The target is a copper-binding protein from Sphingomonadales, and the sequence used here may be just one domain of it.

Target sequence: MNSLFKSSIPLAATLFVLSACNDSQTAPEADATATNSAIDGMDETQAAPAIVKAKSTGTITAIDTTAGTVTLDHAAIPEVEWPAMTMGFAADPALLDDVQVGDKVAFDVEITGSSGKVTAITKQ

The starting binder is an antibody Fv: VH: QVQLVQSGAELKKPGASVKLSCKASGYKYTGSSFSWVKQATGQGLEWIGEIVLALGLTYYNEKFKGRATLTADKSTSTAYMELRSLRSEDSAVYFCARFFIYSNEWIWGTGTTVTVSS VL: DIQMTQSPSSLSASVGDRVTITCKASDHIYNQLAWYQQKPGQAPRLLISGIPGSMTGVPSRFSGSGTGKDYTLTISSLQPEDFATYYCQQDFEPPSTFGGGTKVEIK

Backbone model:
């Protein structure tokens, strides 16, 4: 969905949007990765949900390749103000072929709302 | 004990606006989101939208796009939902819910009744 | 958008019965599903967050299972306080969506 929208936005407004997302200290790339172009005046299309891209490290505590999930005891993810904690993430099963429970990993994650999908995972 | 305290009942005429509030009392962590959910009498639950406090990102159900605006004040742990151009079908109980990432749970407010009648 | 199809819409059961309620997602939700109990005049109460999951303070007779698109809430031995309406919710991607609800009534 999302957020779309409305009142879209020249390139200068992109910088403004980054500032406006900053209720404290907003990670700028959230809007820089948005592929939805200007919505104002031209376009009433559905925008894809905003995705926050982040990186972290952690220890794998569970893998379920049938469900496509990996549970990580991970370091904080300050981009979304998530503390260090144990949390389950979606992951394509193929990413999980070369890791096992107990592995220490670095991972890339795409966060939408309160959920995350691991997009890369590397044993340390 | 964490509670979500929602603003009081509202009686509105068609075409008016309403702004509802939802304050998380007893807890000040800001690393999660507020969601808003509509339930008309005798009906199921319908998600309106979500605001992620860390980045101010908002997500809306298309059904409410253009009429609903979600905002929040991190310093007071308070979320707001403004619904404009009210119609009789907007009469419902409106719940807020907050995900508390430390406890991995959704906590719900007690709801605010909005009645829209001529 | 991911739709949640919940069944049955209602059921009648006796105390002690085993009750199952199903939700089918229109796309994979990677076990990112919650189950709620709601009694009249009250907010929904979270029973299960994530699959498989157990929640502190929720009786062990409630369990969630499933994977991919197909999920089940089981009440292993129905108690008098369990007569309520139950909802599933996917929170994998916006817009978050709920199942239509299952009203569990006394037989």
């Amino acid at each position: 969905m999302n957020s779309l929208f409305k009142s879209s936005i020249p390139l200068a407004a992109t910088l403004f949007v980054l500032s406006a997302c900053n209720d404290s200290q907003t990670a700028p790339e959230a809007d820089a990765t948005a592929t939805n172009s200007a919505i104002d005046g031209m376009d009433e299309t559905q925008a894809a949900p905003a995705i926050v891209k982040a990186k972290s490290t952690g220890t794998i505590t569970a893998i379920d390749t049938t469900a496509g999930t990996v549970t990580l005891d991970h370091a904080a993810i300050p981009e979304v103000e998530w503390p260090a904690m144990t949390m389950g993430f979606a992951a394509d099963p193929a990413l999980l072929d070369d890791v096992q429970v107990g592995d220490k990993v670095a991972f890339d994650v795409e966060i939408t709302g309160s959920s995350g999908k691991v997009t890369a995972i590397t044993k340390q | 004990q964490v509670q979500l305290v929602q603003s009081g009942a509202e009686l509105k005429k068609p075409g008016a606006s309403v702004k509802l509030s939802c304050k998380a009392s007893g807890y000040k962590y800001t690393g999660s989101s507020f969601s808003w959910v509509k339930q008309a009498t005798g009906q199921g639950l319908e998600w309106i939208g979500e605001i992620v406090l860390a980045l101010g990102l908002t997500y809306y159900n298309e059904k409410f796009k253009g009429r609903a605006t979600l905002t929040a004040d991190k310093s007071t742990s308070t979320a707001y939902m403004e619904l404009r151009s009210l119609r009789s079908e907007d009469s419902a109980v409106y719940f807020c819910a907050r995900f508390f990432i430390y406890s991995n749970e959704w906590i719900w407010g007690t709801g605010t009744t909005v009645t829209v009648s001529s | 958008d991911i739709q949640m199809t919940q069944s049955p819409s209602s059921l009648s059961a006796s105390v002690g019965d085993r009750v199952t309620i199903t939700c089918k997602a229109s796309d994979h939700i990677y076990n990112q599903l919650a189950w709620y109990q709601q009694k009249p005049g009250q907010a929904p109460r979270l029973l299960i967050s994530g699959i498989p999951g157990s929640m502190t303070g929720v009786p062990s007779r409630f369990s969630g299972s499933g994977t991919g698109k197909d999920y089940t809430l089981t009440i292993s031995s129905l108690q008098p306080e369990d007569f309520a309406t139950y909802y599933c919710q996917q929170d994998f991607e916006p817009p978050s969506t709920f199942g239509g609800g299952t009203k569990v009534e006394i037989k």

The site spans several strands and loops of the target. The antibody's heavy chain meets P49 and A50, the stretch from V80 to M85, and T112 to S114, while its light chain lies mainly against T66 to G68 and A90. Binder residues are labelled heavy-chain or light-chain, and unlabelled residues belong to the target. Numbering runs sequentially along each chain rather than following an antibody scheme.

Each step makes one replacement in the working design, the best design so far, and is compared with it. All structures and binding effects here come from computation, not from measurement.

## Step 1: light-chain 30

Problem. Light-chain Y30, in CDR-L1, rests against target G68 and A90. What is the effect of Y to D at position 30?

Solution. The predicted loss is large, and the tyrosine stays. The variant cannot be placed on the target with confidence. Glycine and alanine offer a low, uncharged surface that a ring can cover, whereas a short carboxylate probably covers little and is costly to pull out of water.

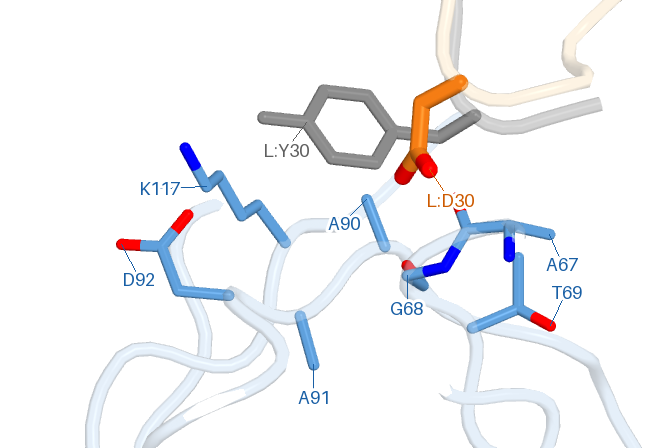
Light-chain Y to D at position 30 near G68, A90 and D92, with the old side chain gray, the new one orange and target residues blue. The close-ups each come from a single predicted structure, whose polar contacts are dashed; only those that persist from model to model count as bonds in the text.

## Step 2: light-chain 31

Problem. Next door, light-chain N31 lies against target A67. What follows from Y to replace it, that is, N to Y at position 31?

Solution. This brings a large predicted loss, so the asparagine remains. No reliable binding arrangement emerges. With no new contacts to inspect, the cause is uncertain, but a rigid ring may be too bulky beside A67.

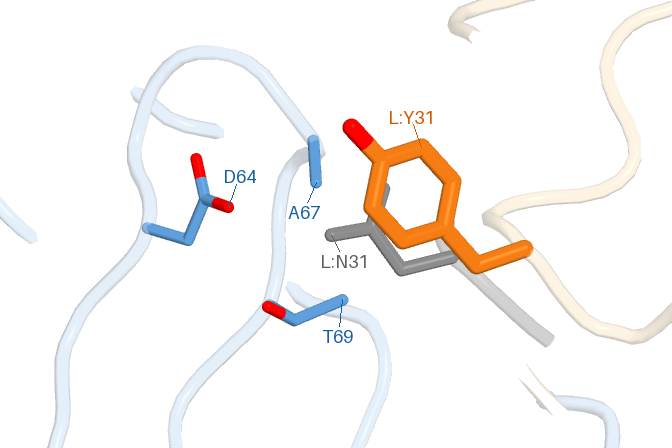
Light-chain N to Y at position 31, with target D64, A67 and T69.

## Step 3: light-chain 92

Problem. Light-chain F92, in CDR-L3, sits against target A90. How does F to H at position 92 fare?

Solution. The predicted effect is negative, and the phenylalanine is kept. The antibody binds in a different orientation, with histidine only grazing A90 and S115. Its smaller, more polar ring is probably a poorer partner for the alanine's methyl group.

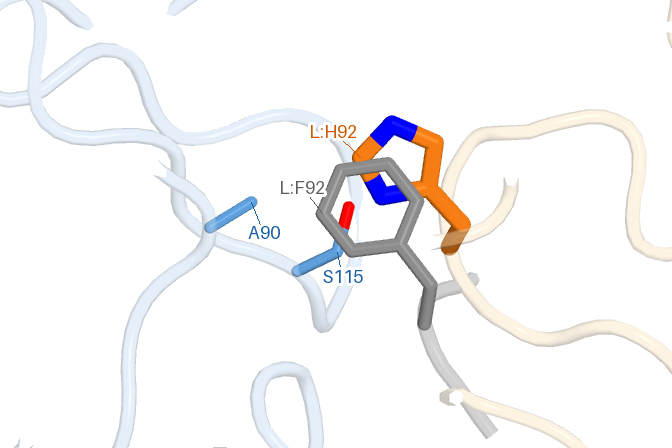
Light-chain F to H at position 92, with target A90 and S115.

## Step 4: light-chain 30

Problem. Light-chain Y30 covers target G68 and A90. What happens with Y to F at position 30, which removes only the hydroxyl?

Solution. The result is a predicted loss, milder than with aspartate, and the working design is unchanged. Phenylalanine still covers G68 and A90, but the antibody sits differently. The hydroxyl therefore seems to matter, although the tyrosine's contacts do not show why.

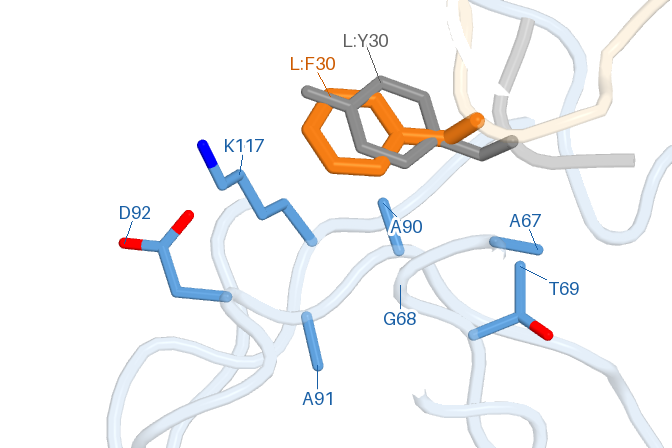
Light-chain Y to F at position 30, with target G68, A90, D92 and K117.

## Step 5: heavy-chain 55

Problem. Heavy-chain L55, in CDR-H2, makes only glancing contact with target V52 and E79. What does L to T at position 55 do?

Solution. It gives a predicted gain, and heavy-chain T55 joins the working design. The antibody shifts, and the threonine settles against V80. Shorter and partly polar, it probably lets the loop sit more snugly on this acidic stretch while still offering a methyl group to the valine.

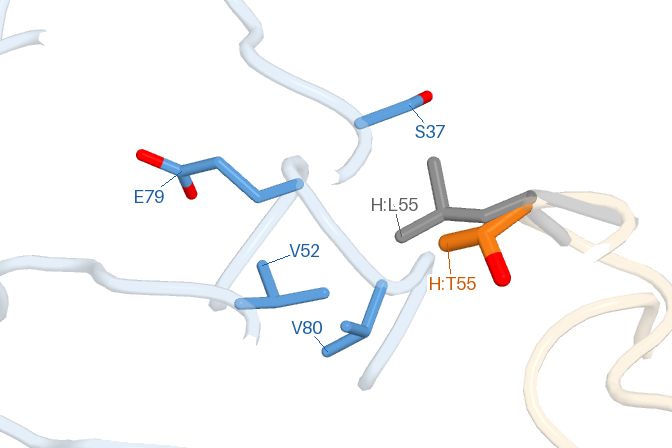
Heavy-chain L to T at position 55, with target V52, E79 and V80.

## Step 6: heavy-chain 57

Problem. Heavy-chain L57, in the same loop, leans on target A50. What comes of L to F at position 57?

Solution. A predicted loss follows, so the leucine stays. In a shifted arrangement, phenylalanine touches A30, A50 and V52, while heavy-chain W106 and light-chain D91 pick up target M1. Both M1 and A30 lie outside the site, in an N-terminal region that looks flexible, so these contacts may be worth little. The larger ring may also disturb the fit at A50.

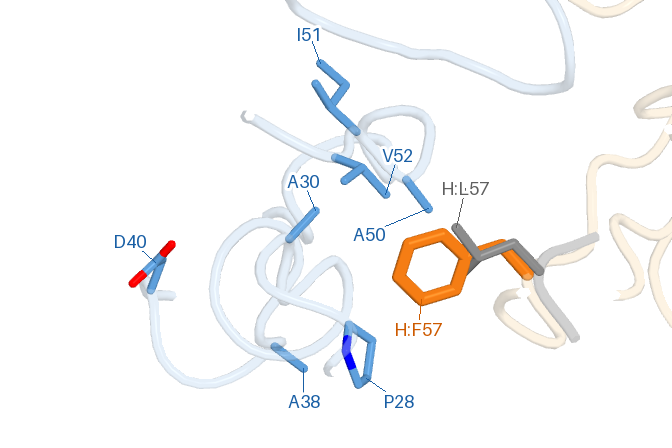
Heavy-chain L to F at position 57, with target A30, A50 and V52.

## Step 7: light-chain 31

Problem. In the current working design, light-chain N31 only brushes target A67. What is the effect of N to L at position 31?

Solution. The predicted effect is positive, and light-chain L31 is carried forward alongside heavy-chain T55. The antibody shifts, and leucine lies against both A67 and T69. It resembles asparagine in shape but is nonpolar, so it plausibly matches their methyl groups without needing the room that tyrosine does.

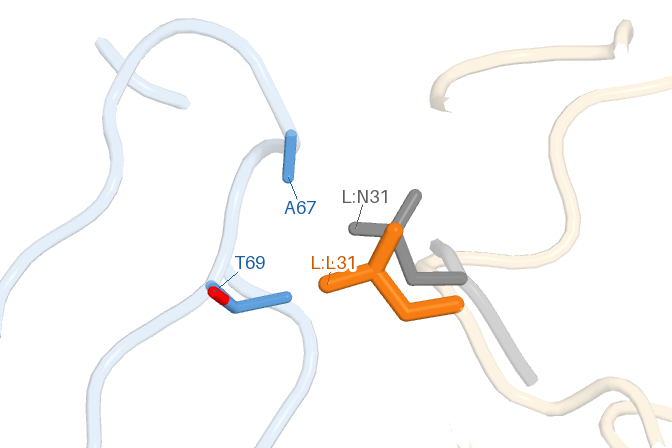
Light-chain N to L at position 31, with target A67 and T69.

## Step 8: heavy-chain 50

Problem. Heavy-chain E50, in CDR-H2, hydrogen-bonds to target S114 in the starting design but now just skims G113 and S114. How does E to D at position 50 fare?

Solution. The predicted loss is large, and the glutamate is retained. No dependable model of the complex results. The charge is the same, so length appears to matter, though such faint contacts do not explain so great a change.

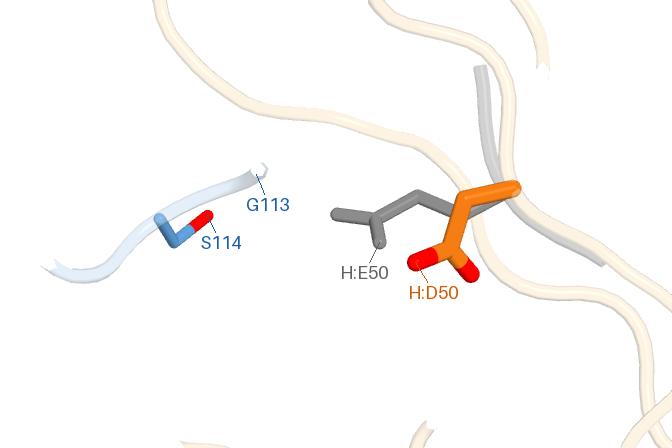
Heavy-chain E to D at position 50, with target G113 and S114.

## Step 9: light-chain 30

Problem. Light-chain Y30 still lies over target G68 and A90. What follows from Y to I at position 30?

Solution. This is a large predicted loss, and the tyrosine stays. The antibody finds no well-defined position on the target. Since isoleucine and aspartate both cost more than phenylalanine, a flat ring seems to be what this patch needs, and hydrophobicity alone is not enough.

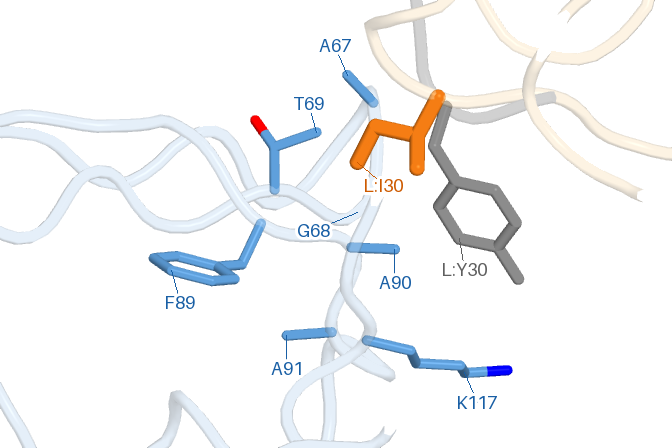
Light-chain Y to I at position 30, with target G68, F89 and A90.

## Step 10: heavy-chain 102

Problem. Heavy-chain Y102, in CDR-H3, rests on target P83. What does Y to F at position 102 do?

Solution. The predicted effect is about neutral, and the working design keeps its tyrosine. The antibody shifts, and phenylalanine meets M85 instead. One nonpolar contact apparently substitutes for another, and this hydroxyl seems dispensable, unlike that of light-chain Y30.

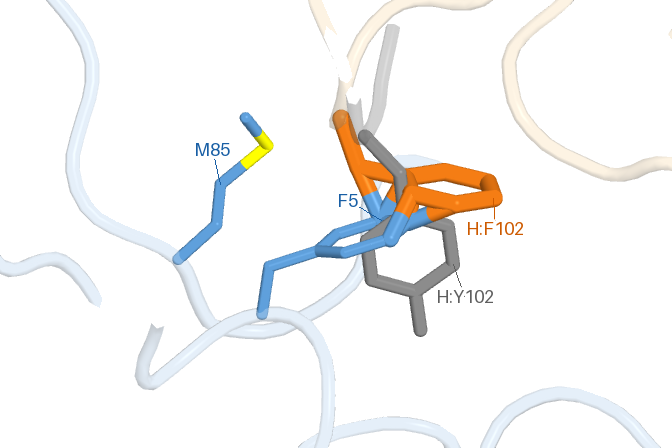
Heavy-chain Y to F at position 102, with target F5 and M85.

## Step 11: heavy-chain 55

Problem. Heavy-chain T55 sits against target V80. With light-chain L31 now present, what happens with T to L at position 55?

Solution. The reversal produces a predicted loss, so threonine remains. The antibody adopts another orientation, in which leucine gives up V80 and only grazes M42, V52 and E79. The compact residue is thus favored with either asparagine or leucine at light-chain 31, probably for its fit against V80.

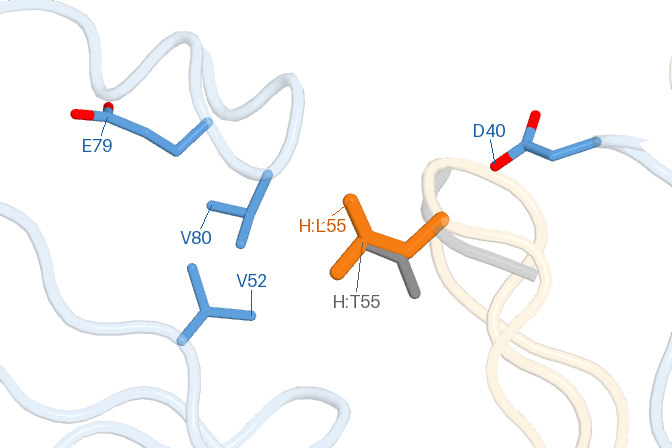
Heavy-chain T to L at position 55, with target V52, E79 and V80.

## Step 12: light-chain 31

Problem. Light-chain L31 lies against target A67 and T69. What comes of L to I at position 31?

Solution. The predicted effect is negative, and leucine is kept. In the shifted complex, isoleucine retains both contacts and adds L4. Hydrogen bonds also appear from the heavy-chain G31 backbone to W82, and from light-chain Y30 to D92 and K117. These contacts do not account for the loss, but branching closer to the backbone may suit the loop less well.

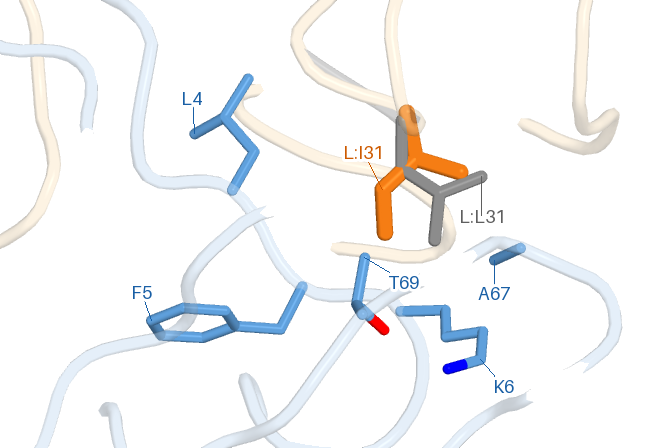
Light-chain L to I at position 31, with target L4, A67 and T69.

## Step 13: heavy-chain 31

Problem. Heavy-chain G31, in CDR-H1, lightly touches target V80, E81 and W82. How does G to S at position 31 fare?

Solution. There is a predicted loss, and the glycine stays. The antibody shifts, and serine has no consistent contact with the target. Even a small side chain may hinder close approach here, or the loop may need a backbone shape that glycine adopts more easily.

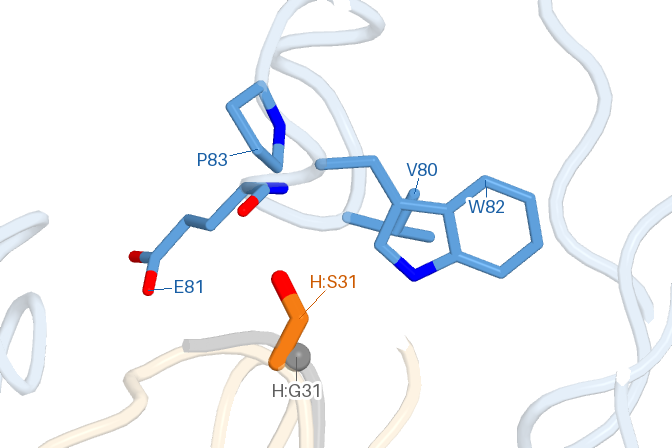
Heavy-chain G to S at position 31, with target V80, E81, W82 and P83.

## Step 14: heavy-chain 54

Problem. Heavy-chain A54, in CDR-H2, is tucked against target V80 and E81. What is the effect of A to Y at position 54?

Solution. A large predicted loss results, so alanine is retained. Tyrosine still touches V80 and E81, but the antibody is oriented differently. A space suited to a methyl group probably cannot take a ring without displacing the rest of the interface.

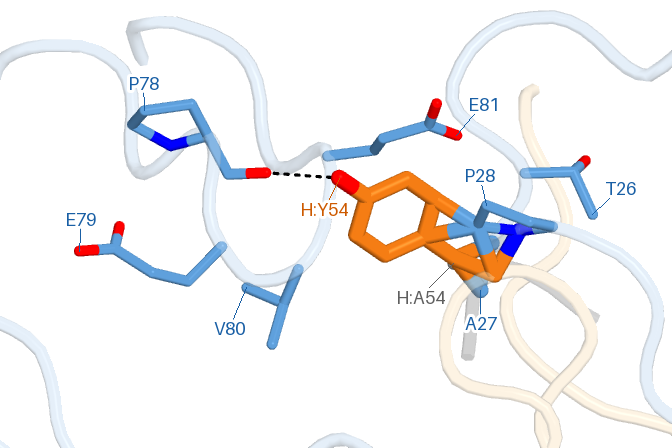
Heavy-chain A to Y at position 54, with target E79, V80 and E81.

## Step 15: heavy-chain 102

Problem. Heavy-chain Y102 rests on target P83. What follows from Y to W at position 102?

Solution. The prediction shows essentially no change, and tyrosine remains. The antibody shifts, and tryptophan touches F16, near the target's N-terminus. Three aromatic residues fare alike with different partners, which suggests that the P83 contact is not decisive.

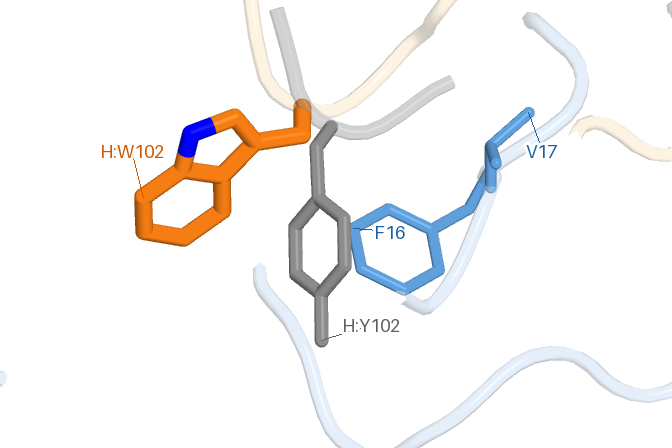
Heavy-chain Y to W at position 102, with target F16 and V17.

## Step 16: heavy-chain 54

Problem. Heavy-chain A54 nestles against target V80 and E81. What does A to R at position 54 do?

Solution. The predicted effect is strongly negative, and alanine stays. The complex cannot be modelled with confidence. Arginine could in principle pair with E81, but, as with tyrosine, its size probably outweighs anything it offers.

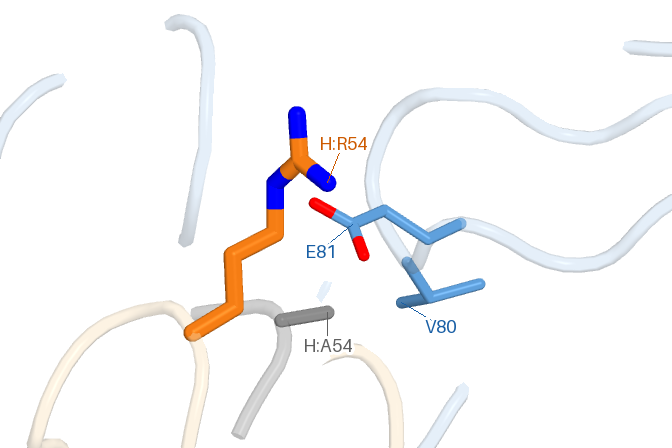
Heavy-chain A to R at position 54, with target V80 and E81.

## Step 17: heavy-chain 50

Problem. Heavy-chain E50 skims target G113 and S114. What happens with E to R at position 50?

Solution. It causes a large predicted loss, so glutamate is kept. Arginine hydrogen-bonds to the T112 backbone and lies against G113, but the antibody sits differently. Taken with the aspartate result, this suggests that glutamate's length and charge together help hold the surrounding loops in place.

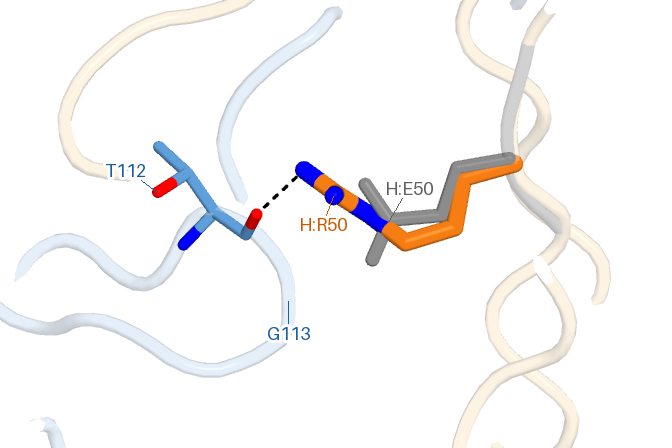
Heavy-chain E to R at position 50, with target T112 and G113.

## The resulting design

The best design overall is: VH: QVQLVQSGAELKKPGASVKLSCKASGYKYTGSSFSWVKQATGQGLEWIGEIVLATGLTYYNEKFKGRATLTADKSTSTAYMELRSLRSEDSAVYFCARFFIYSNEWIWGTGTTVTVSS VL: DIQMTQSPSSLSASVGDRVTITCKASDHIYLQLAWYQQKPGQAPRLLISGIPGSMTGVPSRFSGSGTGKDYTLTISSLQPEDFATYYCQQDFEPPSTFGGGTKVEIK

It carries heavy-chain L to T at position 55 and light-chain N to L at position 31. Together they give a large predicted gain over the start, and the modelled interface is moderately confident.

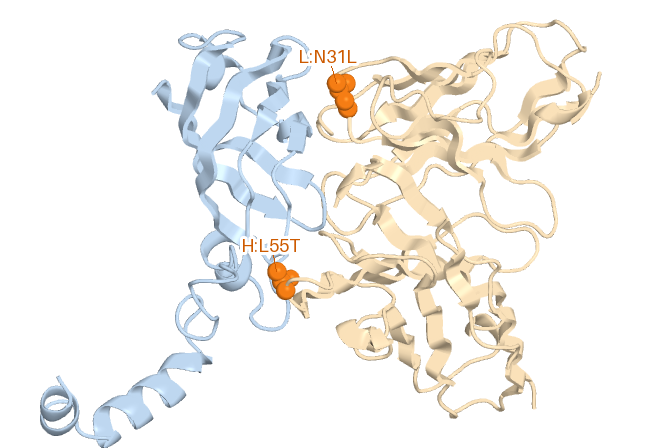
The whole final complex, with the target pale blue, the binder pale orange and the side chains that differ from the start as orange spheres.

## What this target wants

On the light chain, the predictions favor nonpolar cover for a surface of small target residues: tyrosine at 30 over G68 and A90, leucine at 31 against A67 and T69, and phenylalanine at 92 on A90. On the heavy chain, they favor compact residues beside V80 and E81, namely glycine at 31, alanine at 54 and threonine at 55. They also favor heavy-chain L57 on A50 and heavy-chain E50 near G113 and S114, while heavy-chain 102 accepts any of the three aromatic residues tried.

Other modelled contacts persist from the start but are untested. Heavy-chain Y59 lies against P49, A50, T112 and G113, hydrogen-bonding to the backbones of A50 and G113. Heavy-chain K74 forms a salt bridge with E81, heavy-chain F99 meets S114, heavy-chain I101 covers W82 and M85, and light-chain P94 touches T112.

The predictions disfavor bulk at heavy-chain 54, loss of the ring or hydroxyl at light-chain 30, tyrosine or isoleucine at light-chain 31, histidine at light-chain 92, and shortening or reversing the charge of heavy-chain E50. Extra contacts, especially with the target's N-terminal region, are not in themselves a sign of a predicted gain.